Fitting a small helical binder to a Salibaculum response regulatory domain

How do you grip a surface where oily and charged side chains lie side by side? Oily groups favor burial, while charges resist leaving water unless they find a partner. This is the problem posed by our target, a response regulatory domain-containing protein from Salibaculum.

The target sequence is: MFNVFDGPDAKCIILSSRPFVLDSLRDLLEQNEAELVQVTDYTALDRTLRCDPEVNFVIIDLDSFDSVISQFESLSRMRVAHCDRPTILLSEEFETDEFGTHRKMLGDISLRVPVLHASLEIALLQAPVNNLEWRKHLDAVPSAPDLAQSAQHEAIGYMHA

The starting 63-residue minibinder is: MSEAEREFVREVLRRLRDPYRAFIPGLEGPDAELSEEERRALRFMLAVFARLARREFRRLARR

In silico complex, binder last:
């Protein structure tokens, strides 16, 4: 069911600095004429998402970064600032692929690395569904406390540290 | 795992837990009740981040 990208202009962005992760995803996405953009840090990710509303999926390789706290903070900010972009997390440290909704502020899907083709196909179908739950959650929370403020500060630069 | 590594991982997990709880629907106060699915999801993500934190500690210790 990889055809979720069969609209014109489908585009995926991948945050990863690891070539084998990129290679495992490239063939699948290119088969459906989806554009694939690579960035290697959260600042570049945020800039690209702000500038390009055509990006339909965000894929994040959690193993690309050394600081766990810094990555958690950046990811959480991205999930609020760009809450409408289905997000798939990748890591060698995941024991199983998880397609449920309880990772909300971190991601819509988590896939174990090495990524199985079938798992990626399911994730592309399911991530938009899970993302709807995330957006409903944000609408129901009166004020997402520190994470919403942090995401807004990150999105507009270092004005309100 | 050494005690220093264990302490590093605990501190990382402690710092992650409060921001994550802030976005759980229906969560109120410091002792708010999580559903079983919410607890399972929290344990899953914290376990992953604990493994990532161990990797970080070991990388730092080799320096």
């Amino acid at each position: 069911m990889f055809n979720v990208f069969d609209g014109p202009d489908a585009k995926c962005i991948i945050l990863s600095s690891r070539p084998f992760v990129l290679d495992s995803l490239r063939d699948l996405l290119e088969q459906n004429e989806a554009e694939l953009v690579q960035v290697t840090d959260y600042t570049a990710l945020d800039r690209t998402l702000r500038c390009d509303p055509e990006v339909n999926f965000v894929i994040i390789d959690l193993d690309s970064f050394d600081s766990v706290i810094s990555q958690f903070e950046s990811l959480s900010r991205m999930r609020v600032a760009h809450c409408d972009r289905p997000t798939i997390l990748l890591s060698e440290e995941f024991e199983t692929d998880e397609f449920g909704t309880h990772r909300k502020m971190l991601g819509d899907i988590s896939l174990r690395v090495p990524v199985l083709h079938a798992s990626l196909e399911i994730a592309l179908l399911q991530a938009p569904v899970n993302n709807l739950e995330w957006r409903k959650h944000l609408d129901a929370v009166p004020s997402a406390p520190d994470l919403a403020q942090s995401a807004q500060h990150e999105a507009i630069g270092y004005m309100h540290a | 795992m050494s005690e220093a590594e264990r302490e590093f991982v605990r501190e990382v997990l402690r710092r992650l837990r409060d921001p994550y709880r802030a976005f759980i629907p229906g969560l109120e106060g410091p002792d708010a009740e999580l559903s079983e699915e919410e607890r399972r999801a929290l344990r899953f993500m914290l376990a992953v981040f604990a493994r990532l934190a161990r990797r970080e500690f070991r990388r730092l210790a080799r320096r």

Nothing here is measured in a lab: both the structures and the effects are computed. Each step makes one or more swaps in the current lead, the best binder so far.

What is the impact of R15L+Y20F+E37N+E56H on binding strength? Predicted strength decreases. In the binder's first helix, R15 rests on target I69, and Y20 on target F72, M105 and L106. In its second, E37 meets target H102, and E56 hydrogen-bonds to the backbone of target V68. The variant cannot be placed reliably, so no single loss can be blamed.

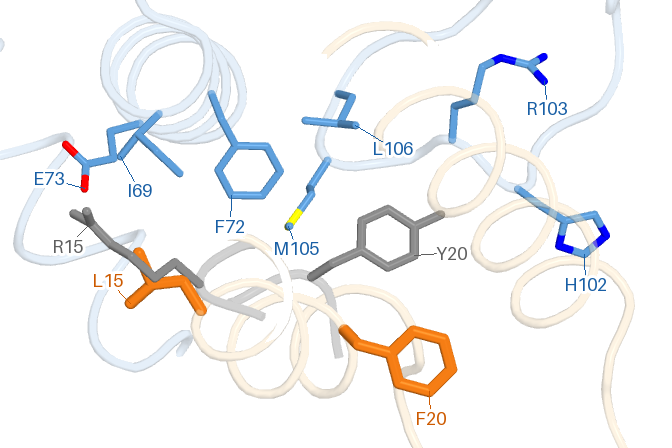
Y20F and R15L overlaid on the earlier pose, with old side chains gray, new ones orange, and target residues including I69, F72 and M105 blue. Each close-up shows one of several predicted models, with close polar atoms joined by dashes; a bond that most other predictions lack is treated as absent in the text.

Does P25L strengthen or weaken the complex? It is predicted to weaken it. Binder P25, in the first helix, only grazes target H137, and the variant's position is uncertain. So faint a contact explains little, though proline may help shape the backbone.

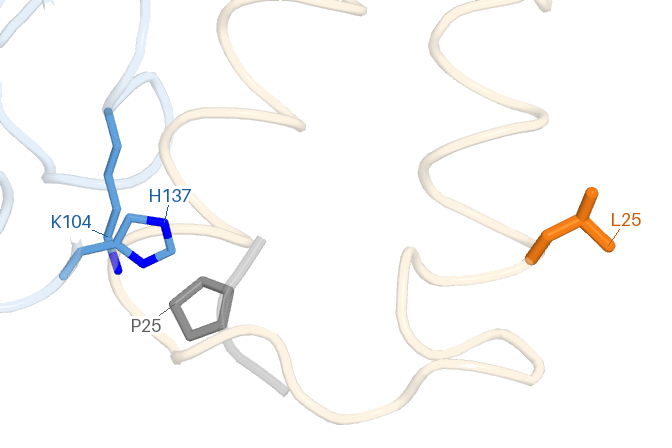
P25L overlaid on the earlier pose, with target K104 and H137.

What is the net effect of L16Q+Y20I+F23Y+E56Y? A net loss in modelled binding. Binder L16, Y20 and F23 cover oily target residues, including I69, F72, L106 and W134, and no clear binding mode emerges after the swaps. Added polarity at 16 and 23 may suit that surface poorly, but the altered shapes at 20 and 56 could also contribute.

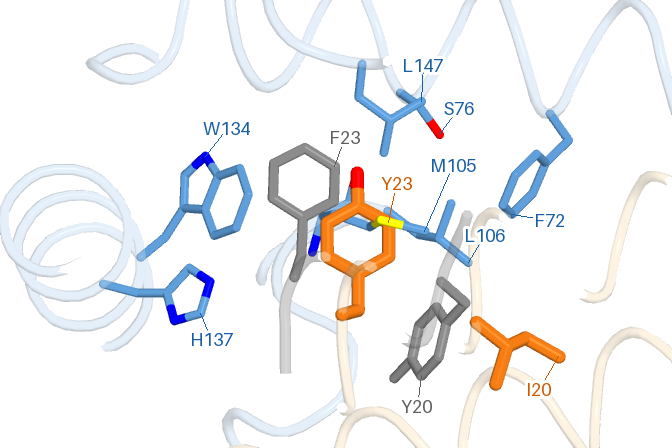
F23Y and Y20I overlaid on the earlier pose, with target F72, L106 and W134.

Would R51N improve on the current lead? No, it is a predicted setback. Binder R51, in the second helix, forms a salt bridge with target E95 and a hydrogen bond to the backbone of target E93. The variant has no dependable placement. Short, neutral asparagine may surrender those contacts with nothing to compensate.

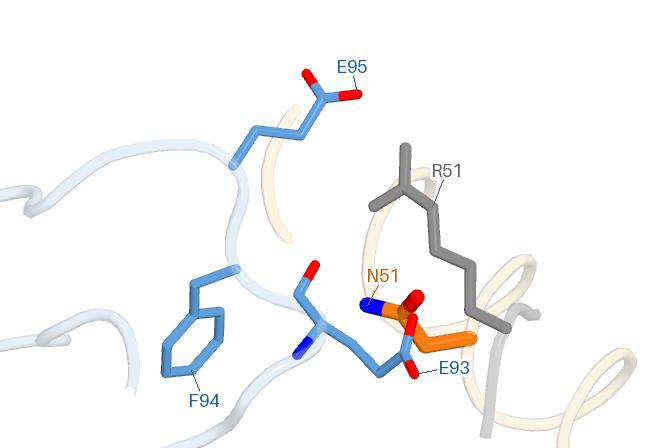
R51N overlaid on the earlier pose, with target E93, F94 and E95.

Will F23N+R51Y let the binder engage more strongly? No, less strongly in the prediction. Binder F23 loses the ring that lies against target V80 and W134, and position 51 loses its charge. Either could matter, and the new contacts are unresolved.

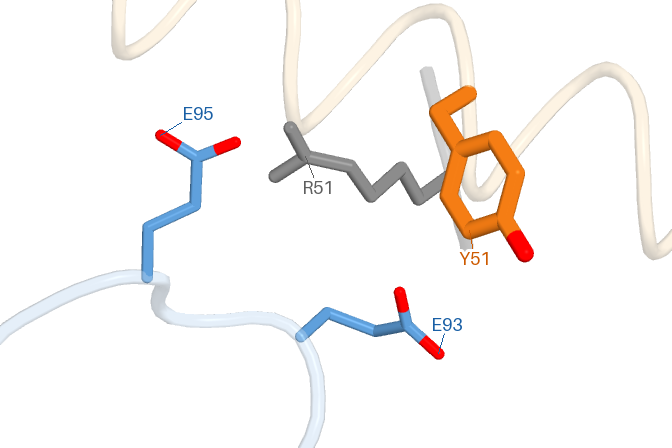
R51Y overlaid on the earlier pose, with target E93 and E95.

Is binding preserved, improved or reduced following A41D? Predicted binding is greatly improved. In the binder's second helix, alanine just reaches target H102, whereas aspartate lightly meets target R103, K104 and M105. A negative charge plausibly suits this basic stretch, although no salt bridge appears. Binder F23 also gains contact with target L106, and binder P25 with target W134. This variant becomes the current lead.

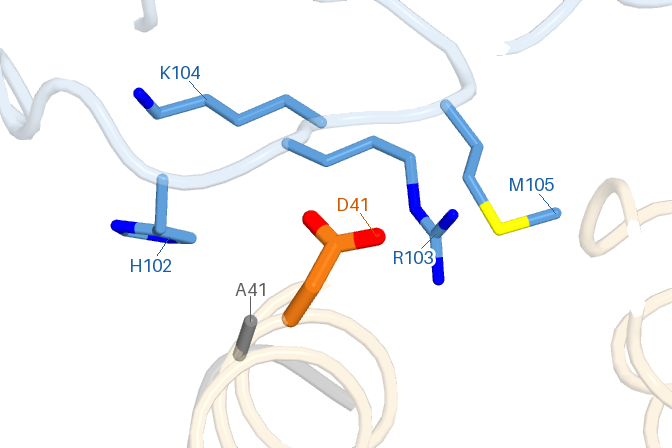
A41D with target H102, R103, K104 and M105.

How does D41N+F49Y+L52F+R63Y affect binding strength? Computed strength falls sharply, leaving no trustworthy pose. The swaps neutralize binder D41, add a hydroxyl where F49 meets oily target V68, F72 and L106, and enlarge L52 beside target E93. Any of these could hurt, while the binder's terminal R63 has only a faint contact with target D66 to lose.

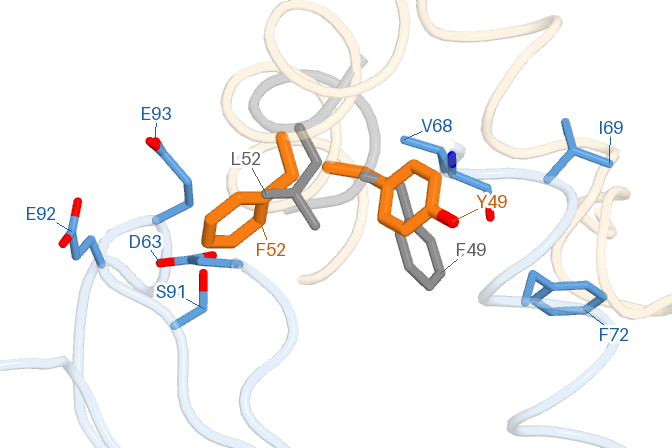
L52F and F49Y overlaid on the earlier pose, with target V68, F72 and E93.

Does F44L+L52Q strengthen or weaken the complex? It greatly weakens the modelled complex. Binder F44 lies against target F94, E98 and S110, but leucine merely brushes target R103. Binder Q52 trades leucine's contact with target E93 for hydrogen bonds to target D63 and the L62 backbone. Those bonds may not repay the cost of taking glutamine out of water, though neither swap is tested alone.

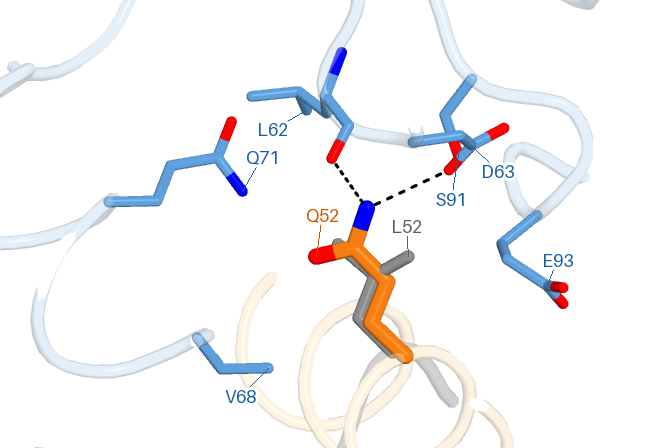
L52Q with target L62, D63 and E93.

What is the net effect of I24L? A predicted loss in binding. Binder I24, in the first helix, leans on target M105, while leucine finds no lasting partner. Neighboring binder F23 also loses target S76 and L106, suggesting that side-chain branching affects the local fit.

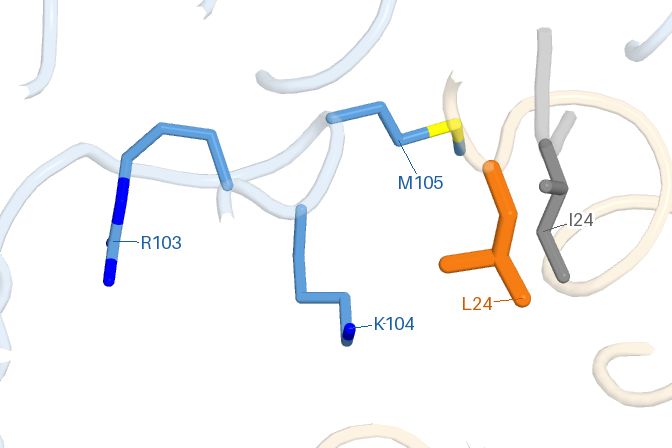
I24L with target R103, K104 and M105.

Would L16V+E28R+E37R+R51G improve our binder? Yes, it is a predicted improvement. The pose shifts, with binder V16 keeping target F72 but releasing I69. Binder R28, in the loop, now skims target Y158, and binder R37 adds a hydrogen bond to target H102. Binder G51 gives up salt bridges to target E93 and E95, so these are dispensable in this combination. Elsewhere, binder L52 gains target L62. No swap can take sole credit, and all four carry forward.

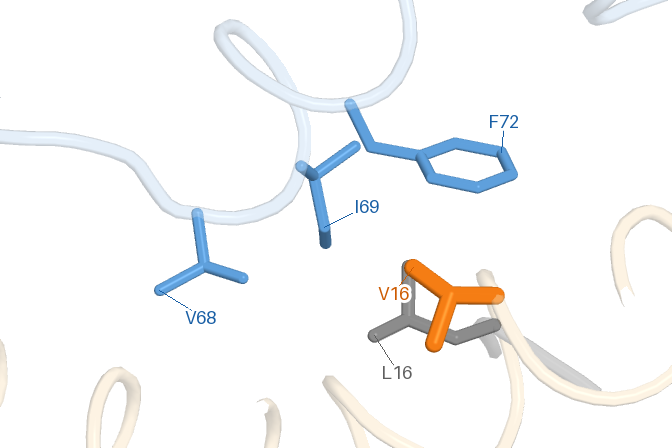
L16V with target V68, I69 and F72.

Will A22E let the binder engage more strongly? No, it is expected to engage less strongly. Neither residue at this first-helix position holds a steady target contact, so the cause seems indirect. The pose shifts, and binder R37 trades target H102 for T101 while nearing the like charge of target K104, which may be unfavorable.

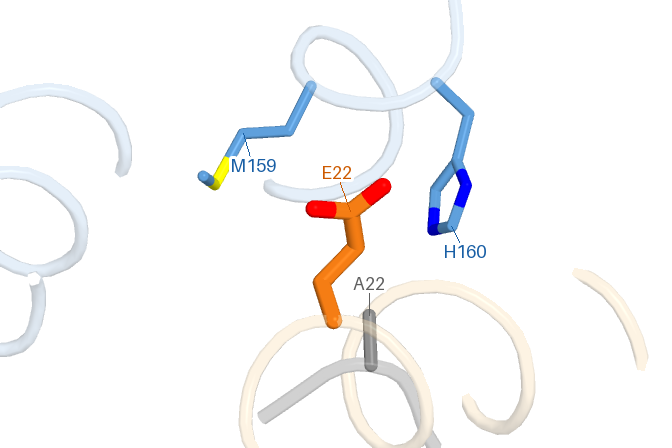
A22E with target M159 and H160, the old binder overlaid on the new pose.

Is binding preserved, improved or reduced following V48T+G51V+L52G+R55Q? Predicted binding is greatly reduced, and the variant has no settled placement. In the current lead, binder V48 touches target E93 and F94, binder L52 touches target L62, D63 and E93, and binder R55 forms salt bridges with target D63, E92 and E93. Losing oily bulk and charge together probably hurts, and the part played by V51 is unclear.

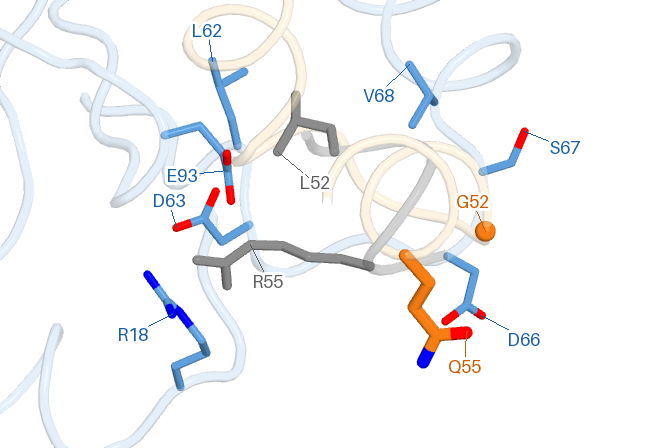
R55Q and L52G overlaid on the earlier pose, with target L62, D63 and E93.

What is the impact of F44G on binding strength? Predicted strength increases. Binder F44 contacts target F94, E95 and R103, whereas glycine scarcely reaches R103. Binder R37 loses target H102, but binder M45, F49 and R55 gain packing against target L106, V68 and D63, respectively. Removing the ring may let the second helix settle better. The swap joins the current lead.

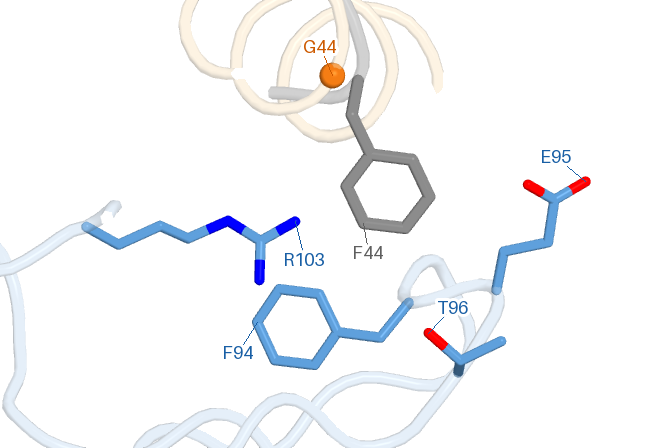
F44G with target F94, E95 and R103.

Does I24K+F49W+R54Q+R55E strengthen or weaken the complex? It is predicted to weaken it severely, with no reliable pose. Binder I24 and R54 have little or no target contact, which points toward the other swaps. R55E puts a negative charge where arginine pairs with target E92 and E93, and tryptophan may be too large for the space binder F49 fills.

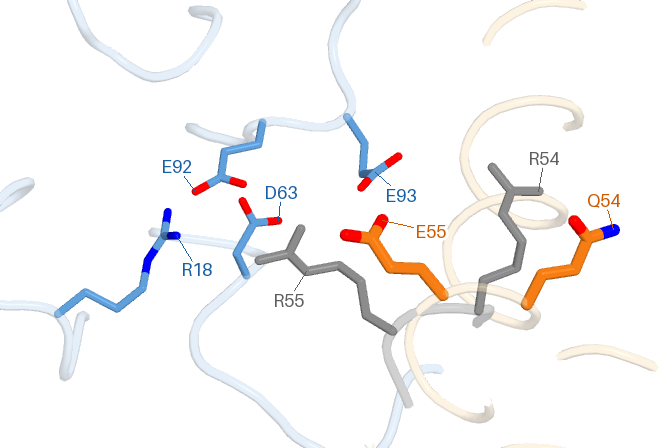
R55E and R54Q overlaid on the earlier pose, with target R18, D63, E92 and E93.

What is the net effect of F49M? A net loss in computed binding. Binder F49 nestles among target V68, F72 and L106, and methionine retains only F72. The pose shifts, and binder Y20 loses target F72 and L106. A flexible chain apparently supports this oily cluster less well than the flat ring does.

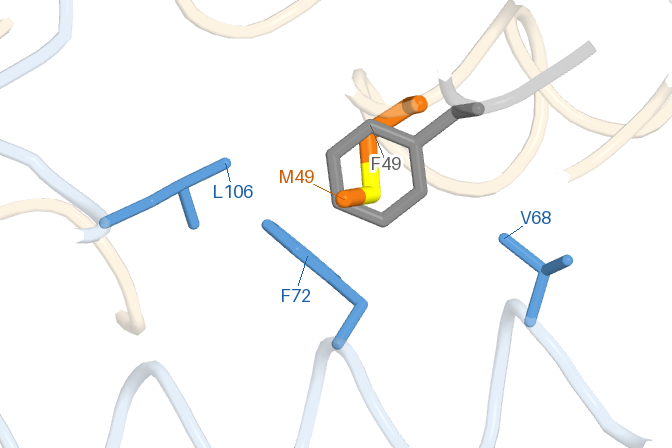
F49M with target V68, F72 and L106.

Would M45I+V48L improve on the current lead? Yes, predicted binding improves. Binder position 45 moves its contact from target L106 to R103. Binder L48 keeps target F94 and exchanges E93 for L62, plausibly a better partner for an oily side chain. Binder D41 also gains a hydrogen bond to target H102. Both swaps are kept, their separate effects unknown.

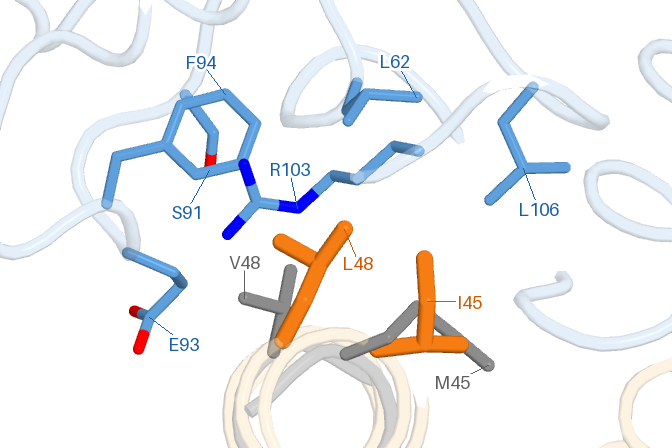
V48L and M45I with target L62, F94, R103 and L106.

The best design overall carries L16V+E28R+E37R+A41D+F44G+M45I+V48L+R51G and is predicted to bind far better than the start.

Its sequence is: MSEAEREFVREVLRRVRDPYRAFIPGLRGPDAELSERERRDLRGILALFAGLARREFRRLARR

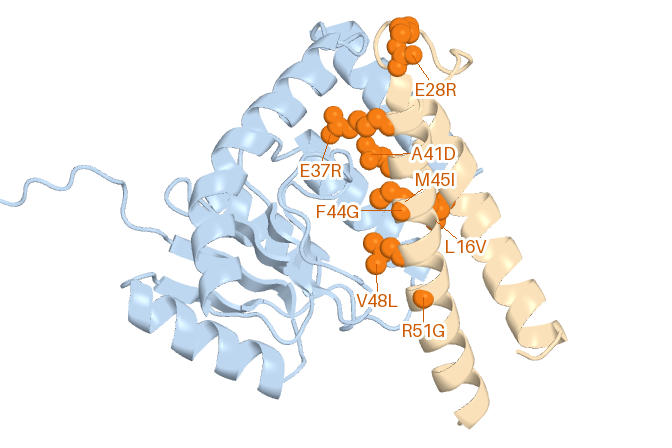
The final complex, with the target pale blue, the binder pale orange, and side chains that differ from the start as orange spheres.

So what does this target want? The predictions favor an oily core, with binder F49 against target V68, F72 and L106, and leucines at binder 48 and 52 against target L62. The binder's first helix extends that cover, placing V16 on target F72, Y20 on target M105 and L106, and F23 on target W134. Around the core, they favor aspartate at binder 41 near the target's H102 to K104 stretch, arginine at binder 55 beside target E92 and E93, and a hydrogen-bond acceptor such as binder E56 at the backbone of target V68. Single swaps support D41, F49 and a minimal residue at 44, while the rest is inferred from contacts and grouped swaps.

The predictions disfavor methionine at binder 49, leucine at 24 or 25, glutamate at 22 and asparagine at 51. Combinations that make the oily positions more polar or remove the positive charge at 55 also fare poorly.